# Substitutions in a minibinder against protease inhibitor Inh

The target was the protease inhibitor Inh from Rhodobacterales.

Target sequence: MLRRLIATIMLAGFAAPSMAQNFTTADEVRPILDATKGSWVAVREYEGKDLLYFTHLLAWRCGLEQILYSLNGDSEARFDAEPCYEDEPQPNAIKVDDKLPYVAFDLKSIDVVSVRLVYDDGTEATTSYERAQIMTQ

Starting minibinder: SEEYEKLKEIMIDYIKKKEFNKLAQFLGFAALFHPGIALDIFEDVLEYIRKSSDKEIKEKYSQFLEMYESVKEFYKKNQ

Here is the predicted structure of the unmutated complex.
Amino acid sequence: MLRRLIATIMLAGFAAPSMAQNFTTADEVRPILDATKGSWVAVREYEGKDLLYFTHLLAWRCGLEQILYSLNGDSEARFDAEPCYEDEPQPNAIKVDDKLPYVAFDLKSIDVVSVRLVYDDGTEATTSYERAQIMTQ
Amino acid sequence: SEEYEKLKEIMIDYIKKKEFNKLAQFLGFAALFHPGIALDIFEDVLEYIRKSSDKEIKEKYSQFLEMYESVKEFYKKNQ
Repeated sequence: MLRRLIATIMLAGFAAPSMAQNFTTADEVRPILDATKGSWVAVREYEGKDLLYFTHLLAWRCGLEQILYSLNGDSEARFDAEPCYEDEPQPNAIKVDDKLPYVAFDLKSIDVVSVRLVYDDGTEATTSYERAQIMTQ
Repeated sequence: SEEYEKLKEIMIDYIKKKEFNKLAQFLGFAALFHPGIALDIFEDVLEYIRKSSDKEIKEKYSQFLEMYESVKEFYKKNQ
């Protein structure tokens, strides 16, 4: 669904597809991610699990070096993100071929999420969330 | 809201710099990930373009209006 919707809207707006790639640098994606800190991650209860979604960050991943997170004050882990497709017209496309846009945890085990972004230029940004702030249906 | 105003400032900056491909890609992102505010953002962008004294900017009005109408039709069909 998400991949089809992204492709449809991006193509409908212009007479020719963009041959130049956009949103592949830290400077391009940082203002967007700074403006949307409340949306970097989401939690969904699904089939007896807590799913932590990174879809919003994936949409801008070509300007990021890495996405790090921790749960409940525990040690940091690296989110294993779908790669940037640097040689395609839509380098931030989310294809979900091999890598999922989420990580699964035990149901209701996520209380606090801390996210740390490392941009392609080495700068960083962090945000923390209580479960209720990022729950989705 | 504060986030809305920040996003508006980013998009106006794209218009001022004549980065219309970035504007269109961002508006497409907003339509998919922020449907509660996407039409409002589009309307603000269209108004800014319409009021501009720069000919190159004003010429983009019909193109973005068509995109806006397409997003409205998309939401109507996916109710």

Every structure and outcome here came from computational prediction, not from measurement at the bench.

## Step 1: F29Y

F29Y, in the binder's second helix, was predicted to be neutral. Phe29 rested against the target's Trp60. Tyrosine kept that contact, reached the target's Ala59 and hydrogen-bonded to its His56, yet the extra interactions brought no net gain. The starting sequence remained the working design.

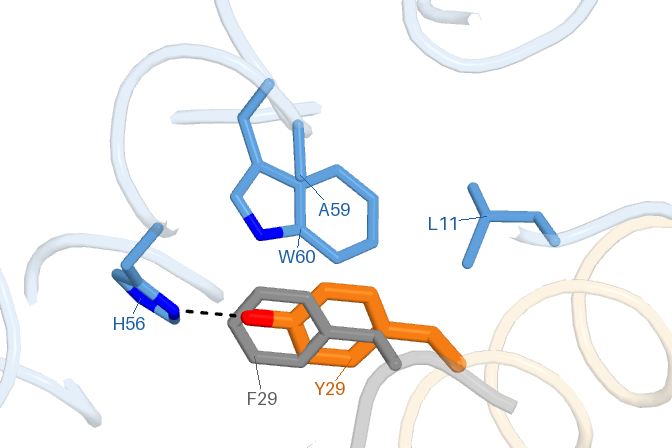
F29Y, with the old side chain in gray, the new one in orange, and target residues Leu11, His56, Ala59 and Trp60 in blue. In every panel, a dashed line is a polar contact in that particular model; the text follows the consensus of the predictions, so the two can differ.

## Step 2: Y14S and F64L

Computed binding went down sharply with Y14S and F64L. Tyr14, in the binder's first helix, had leaned on the target's Phe23, while Phe64, in its fourth, had no stable contact with the target. The variant could not be placed reliably and was dropped. Losing an aromatic pairing is a plausible cause, although Leu64 may also have disturbed the binder's fold.

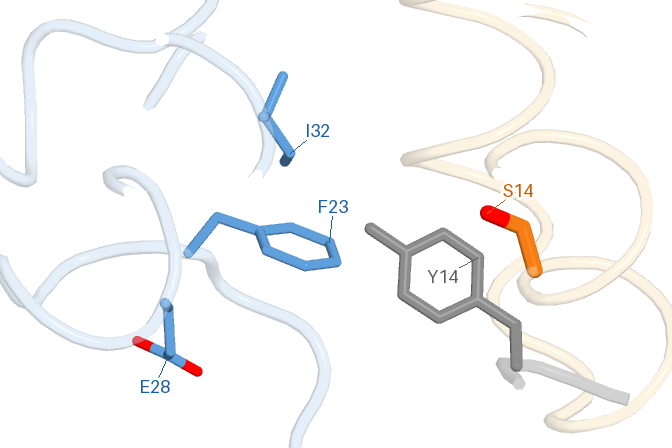
Y14S beside the target's Phe23, Glu28 and Ile32.

## Step 3: F26R

F26R was predicted to be strongly deleterious. From the binder's second helix, Phe26 had nestled against the target's Ile32 and Trp60, and with arginine there no dependable binding arrangement emerged. Those two hydrophobic side chains probably offered little compensation for stripping water from a charged group. The working design stayed unchanged.

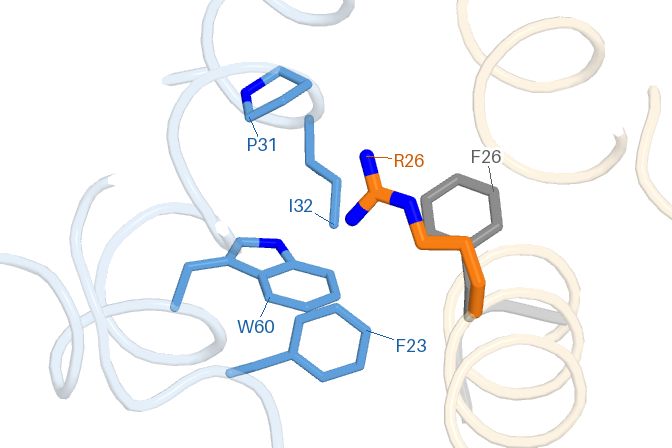
F26R, overlaid on the earlier design's pose, with target residues Phe23, Pro31, Ile32 and Trp60.

## Step 4: K22E and F26M

Together, K22E and F26M were computed to be highly unfavorable. The binder's Lys22, in helix 2, had lain against the target's Asn22 and Phe23 and formed a salt bridge with its Glu28. Glutamate would set like charges side by side, while methionine would bring a more flexible chain to the target's Ile32 and Trp60. Either could explain why the binder's placement became uncertain, and neither was kept.

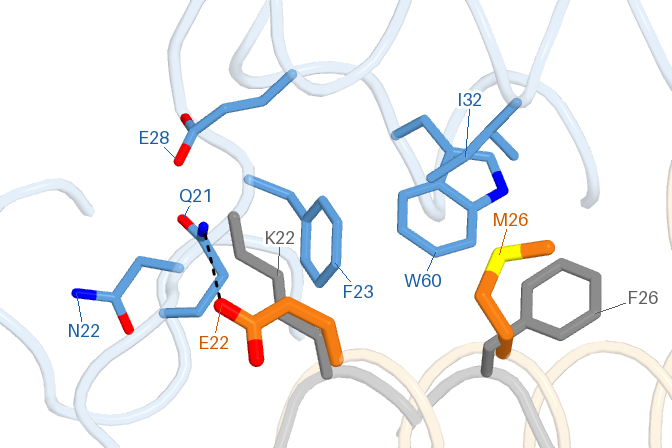
K22E and F26M among target residues including Asn22, Phe23, Glu28, Ile32 and Trp60.

## Step 5: F26I

F26I was predicted to boost binding greatly. Where Phe26 had touched both Ile32 and Trp60 of the target, Ile26 touched only Ile32. The binder shifted, however, and its Ile10 now reached that same target residue. A more compact hydrophobic side chain may have let the first two helices settle more snugly around it. This variant became the working design.

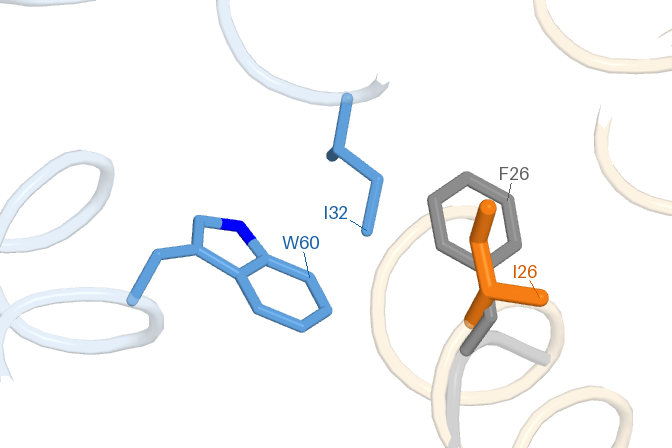
F26I next to the target's Ile32 and Trp60.

## Step 6: K22S

With K22S, computed binding went down steeply. Serine still met the target's Phe23 but gave up Asn22 and the salt bridge to Glu28. As the binder moved, its Ile10 left the target's Ile32, and new contacts with the target's Phe14 and Phe23 did not compensate. Lysine's reach and positive charge both seem to have mattered, and Lys22 was retained.

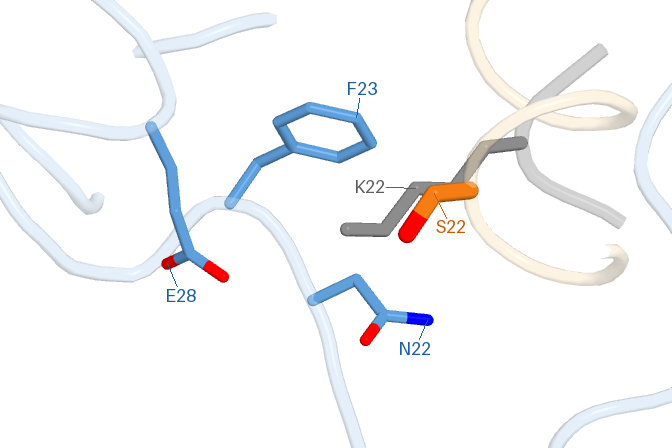
K22S with target residues Asn22, Phe23 and Glu28.

## Step 7: F33T

F33T was predicted to diminish binding. Phe33, at the end of the binder's second helix, had covered the target's Thr55 and His56, whereas threonine made no lasting contact, probably because it was too short. The binder also repositioned, and its His34 lost a hydrogen bond to the target's His56. The substitution was set aside.

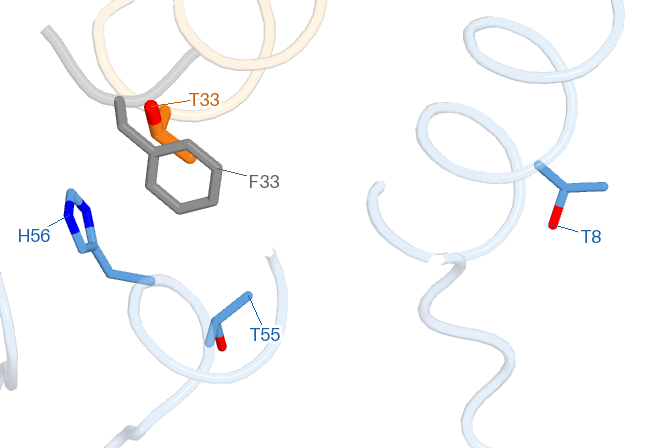
F33T near the target's Thr8, Thr55 and His56.

## Step 8: N21L and Q25V

The helix 2 pair N21L and Q25V was predicted to be neutral. Asn21 had touched the target's Ala15, while Leu21 only grazed its Phe14 and Asn22. Val25 preserved glutamine's contact with the target's Phe23 and added Trp60. In a shifted arrangement, the binder also met the target's Leu5 and Ile6. More hydrophobic contact did not amount to an advantage, and the pair was not carried forward.

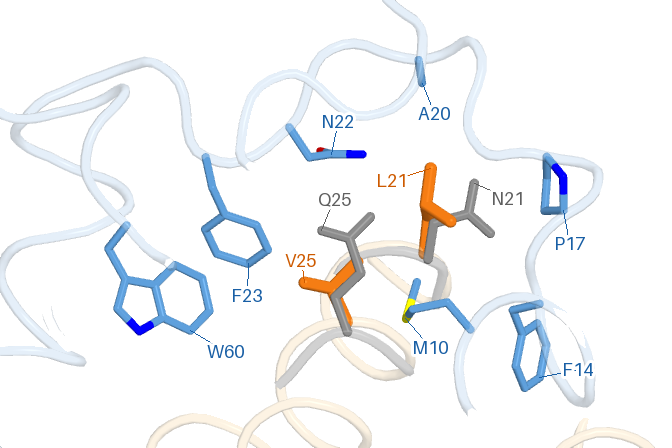
N21L and Q25V amid target residues including Phe14, Asn22, Phe23 and Trp60.

## Step 9: Y14F and F33T

Combining Y14F with F33T was computed to be very unfavorable. The binder's Phe14 still met the target's Phe23, but Thr33 lost the target's Thr55 and merely brushed His56. The binder's Ile10 also parted from the target's Ile32. Because the decline was larger than with F33T alone, the Tyr14 hydroxyl may have contributed something, at least in this combination. Both substitutions were discarded.

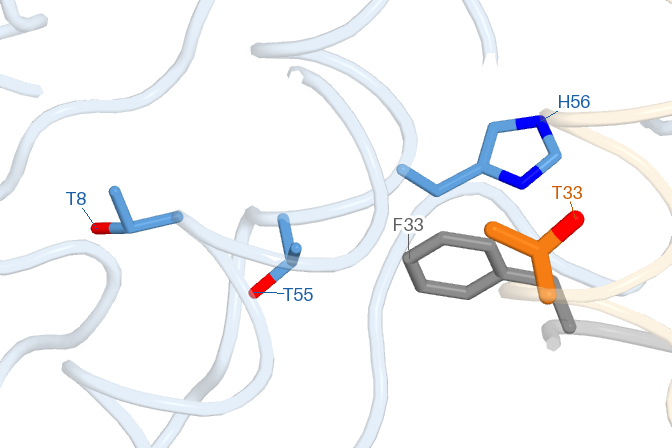
F33T alongside target residues Thr8, Thr55 and His56.

## Step 10: I10K and Y14L

I10K with Y14L was predicted to diminish binding severely. In the binder's first helix, Ile10 had sat against the target's Pro31 and Ile32, and Tyr14 against its Phe23. The variant had no well-defined position on the target and was not kept. A charge facing a nonpolar patch and the loss of an aromatic ring were both plausible causes, but their effects could not be separated.

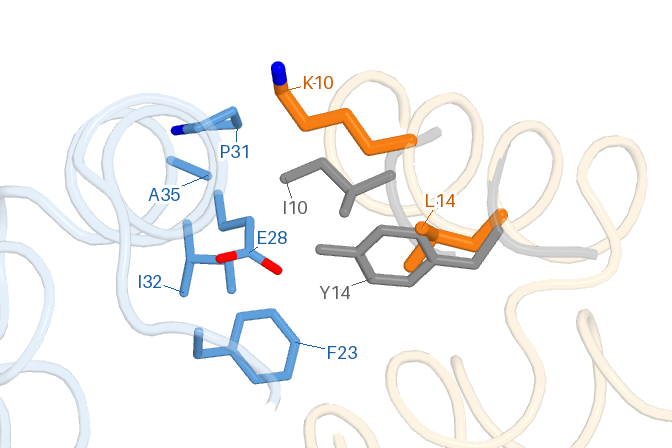
I10K and Y14L, superimposed on the earlier design's pose, with the target's Phe23, Glu28, Pro31, Ile32 and Ala35.

## Step 11: Y4K

Computed binding went up with Y4K. Neither tyrosine nor lysine at this position in the binder's first helix made steady contact with the target, so the contacts did not explain the gain. Lysine generally suits a water-exposed helix, which is one possible reason. Lys4 joined Ile26 in the working design.

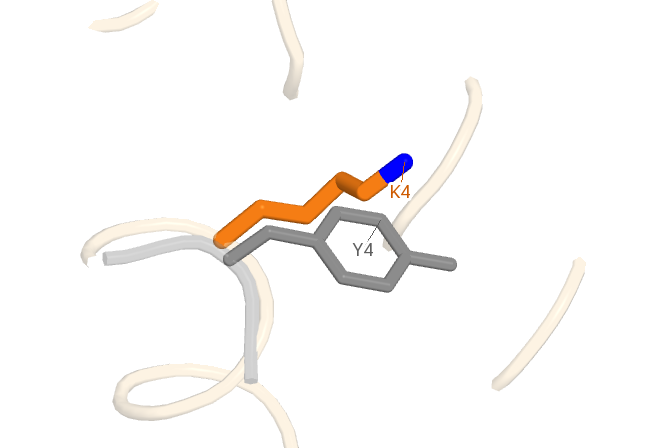
Y4K, with no target residue close enough to be drawn.

## Step 12: E3W

E3W was computed to be strongly unfavorable. Glu3, near the start of the binder's first helix, had touched the target's Thr36 and hydrogen-bonded to its Ser39 and the backbone of Gly38. Tryptophan instead lay against the target's Ala35 and Gly38, and the hydrogen bond from binder His34 to target His56 disappeared. The bulky ring may have fitted poorly at this edge of the site. The variant was dropped.

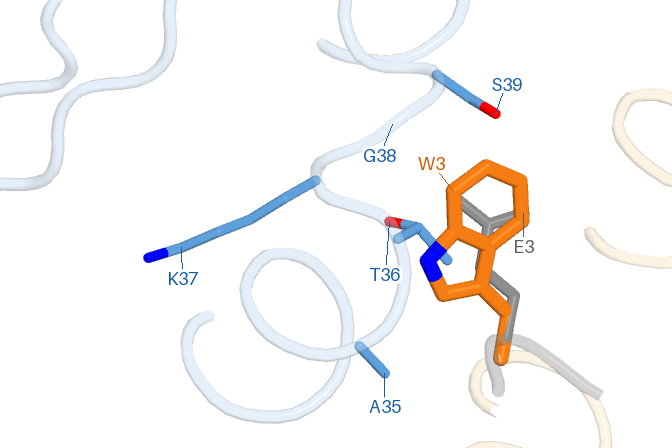
E3W beside the target's stretch from Ala35 to Ser39.

## Step 13: K6E and H34L

Computed binding went down when K6E and H34L were combined. The binder's Glu6 touched the target's Ala35, just as lysine had. In the loop after helix 2, His34 had contacted the target's Thr36 and hydrogen-bonded to His56, while leucine only skimmed Thr36 and Ser39. Elsewhere, binder Ile26 gained the target's Phe23 and binder Ile10 lost its Ile32. The charge reversal, the lost histidine or both could have been responsible, and neither substitution was kept.

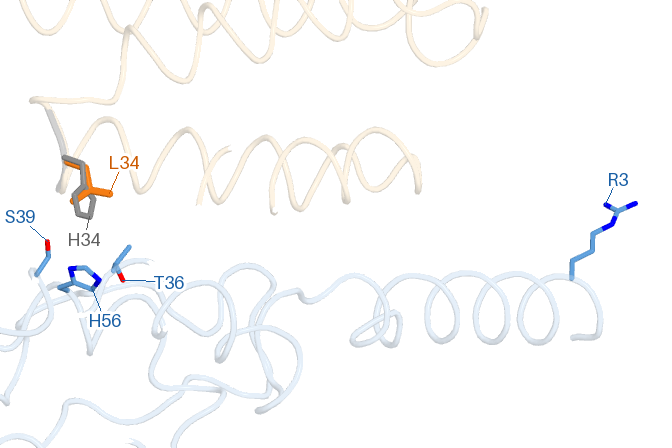
H34L with target residues Arg3, Thr36, Ser39 and His56.

## Step 14: E3M and I26L

E3M together with I26L was predicted to be beneficial. The binder's Met3 stayed against the target's Thr36 without glutamate's hydrogen bonds, so those bonds were not indispensable. Leu26 held on to the target's Ile32 and also reached Trp60, perhaps spanning the two without the bulk of phenylalanine. Neither substitution was tested alone, so the gain belonged to the pair, and both entered the working design.

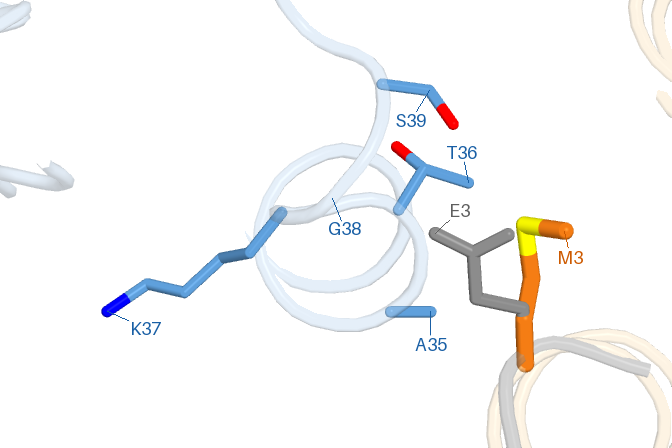
E3M next to target residues Ala35 through Ser39.

## Step 15: F33L

F33L was predicted to be deleterious. Leucine retained the target's His56 but not Thr55. The binder's His34 made additional contact with that same histidine, while its Leu7 lost the target's Ala35. Taken with the threonine result, this suggested that position 33 needed the breadth of a ring as well as hydrophobic character. Phe33 stayed.

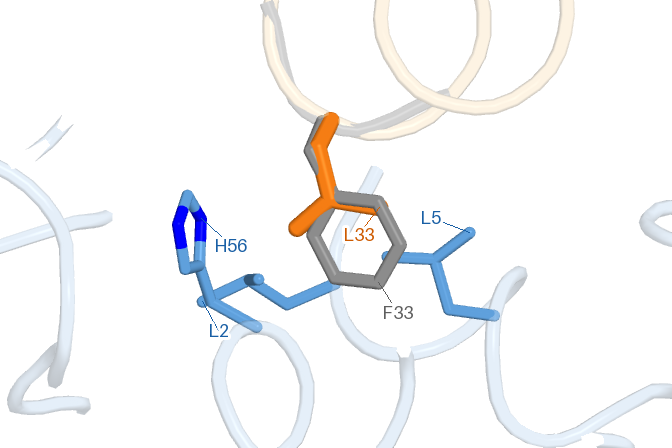
F33L, with the old binder overlaid on the new pose, near the target's Leu2, Leu5 and His56.

## Step 16: H34S

H34S was computed to be unfavorable. The binder's His34 had hydrogen-bonded to the target's His56, whereas serine found no steady partner. Serine can form hydrogen bonds too, but it was probably too short to reach the target from this loop. The working design kept its histidine.

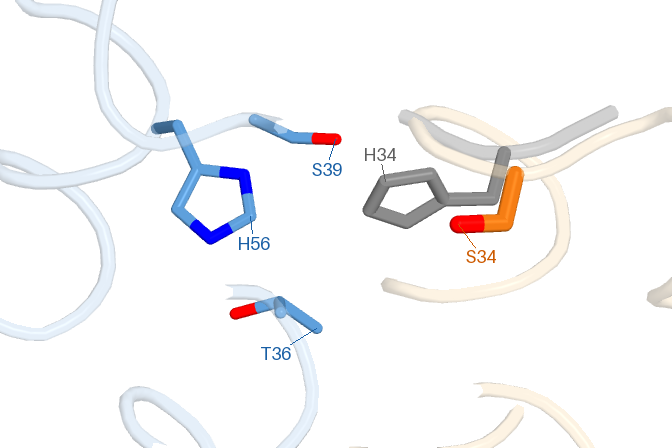
H34S beside the target's Thr36, Ser39 and His56.

## Step 17: F29Y

Made in the updated working design, F29Y was again predicted to be neutral. By now the binder's Phe29 touched the target's His56, Ala59 and Trp60. Tyrosine kept only the last two, and the hydrogen bond from binder His34 to target His56 vanished. That this carried no clear cost suggested that His34 offered more than the bond alone, or that tyrosine somehow compensated. Phe29 was left in place.

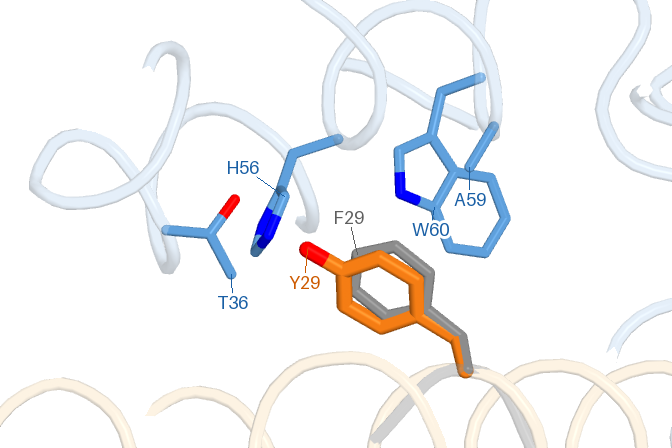
F29Y, with the old binder superimposed on the new pose, among target residues Thr36, His56, Ala59 and Trp60.

## Step 18: K6I

K6I was predicted to diminish binding. Both side chains touched the target's Ala35 from the binder's first helix, so the contacts left the decline unexplained. Lysine may simply have suited a partly exposed position, offering its carbon chain to the target and its charged tip to water. Lys6 was retained.

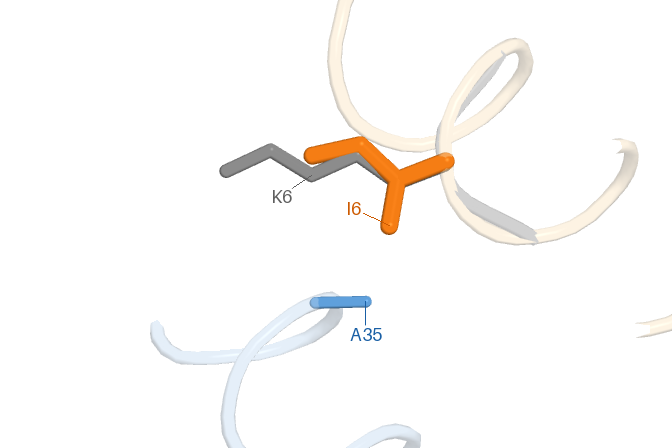
K6I and the target's Ala35, with the old binder laid over the new pose.

## Step 19: I41L

Computed binding was essentially unchanged by I41L. Neither side chain at this position in the binder's third helix engaged the target consistently. The binder moved and its Met67 met the target's Phe14, with no evident benefit, so the substitution was not adopted.

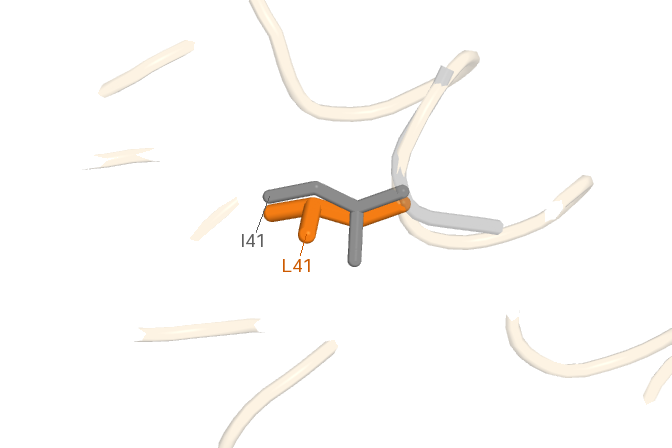
I41L, with the old binder overlaid on the new pose and no target residue near enough to be drawn.

## The final design: E3M, Y4K and F26L

The best design overall was the working design from step 14, whose predicted binding was far more favorable than that of the starting sequence. It carried E3M, Y4K and F26L, the last by way of isoleucine, and its interface was modelled with confidence.

Final sequence: SEMKEKLKEIMIDYIKKKEFNKLAQLLGFAALFHPGIALDIFEDVLEYIRKSSDKEIKEKYSQFLEMYESVKEFYKKNQ

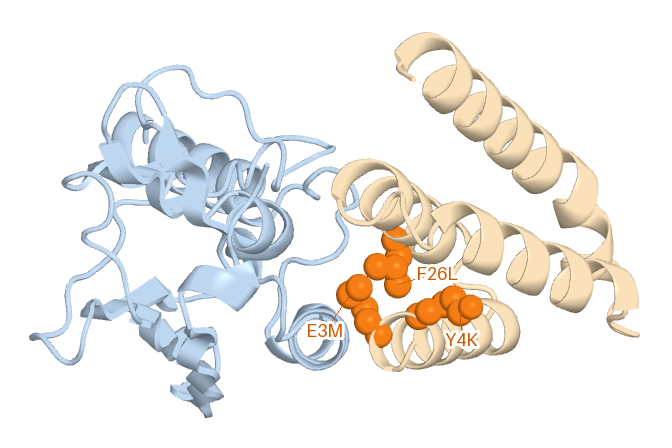
The whole final complex, with the target in pale blue, the binder in pale orange and the side chains that differ from the start as orange spheres.

## What this target wants from a binder

The predictions favored two binder helices presenting a hydrophobic face to the target's Phe23, Pro31, Ile32 and Trp60. At its center, binder position 26 did best with a branched aliphatic side chain: isoleucine far outperformed phenylalanine, and leucine featured in the best design. The binder's Ile10 and Tyr14 completed that face, although the evidence for them came only from paired substitutions.

Around this center, the predictions favored a long, positive side chain at binder position 22, opposite the target's Glu28. Near the target's Thr55 and His56, they preferred the binder's Phe33 and His34 to every replacement tried, while position 29 accepted either phenylalanine or tyrosine against the target's Trp60. Early in the first helix, they favored lysine at positions 4 and 6, and accommodated a flexible glutamate or methionine at position 3 beside the target's Thr36.

The binder changes to avoid, on these predictions, were arginine at position 26, removal of the positive charge at 22, smaller side chains at 33 or 34, tryptophan at 3 and isoleucine at 6. Added contacts with the target's Phe14 never came with better computed binding, which suggests that a close fit around its Ile32 and an intact salt bridge to its Glu28 counted for more than a wider footprint.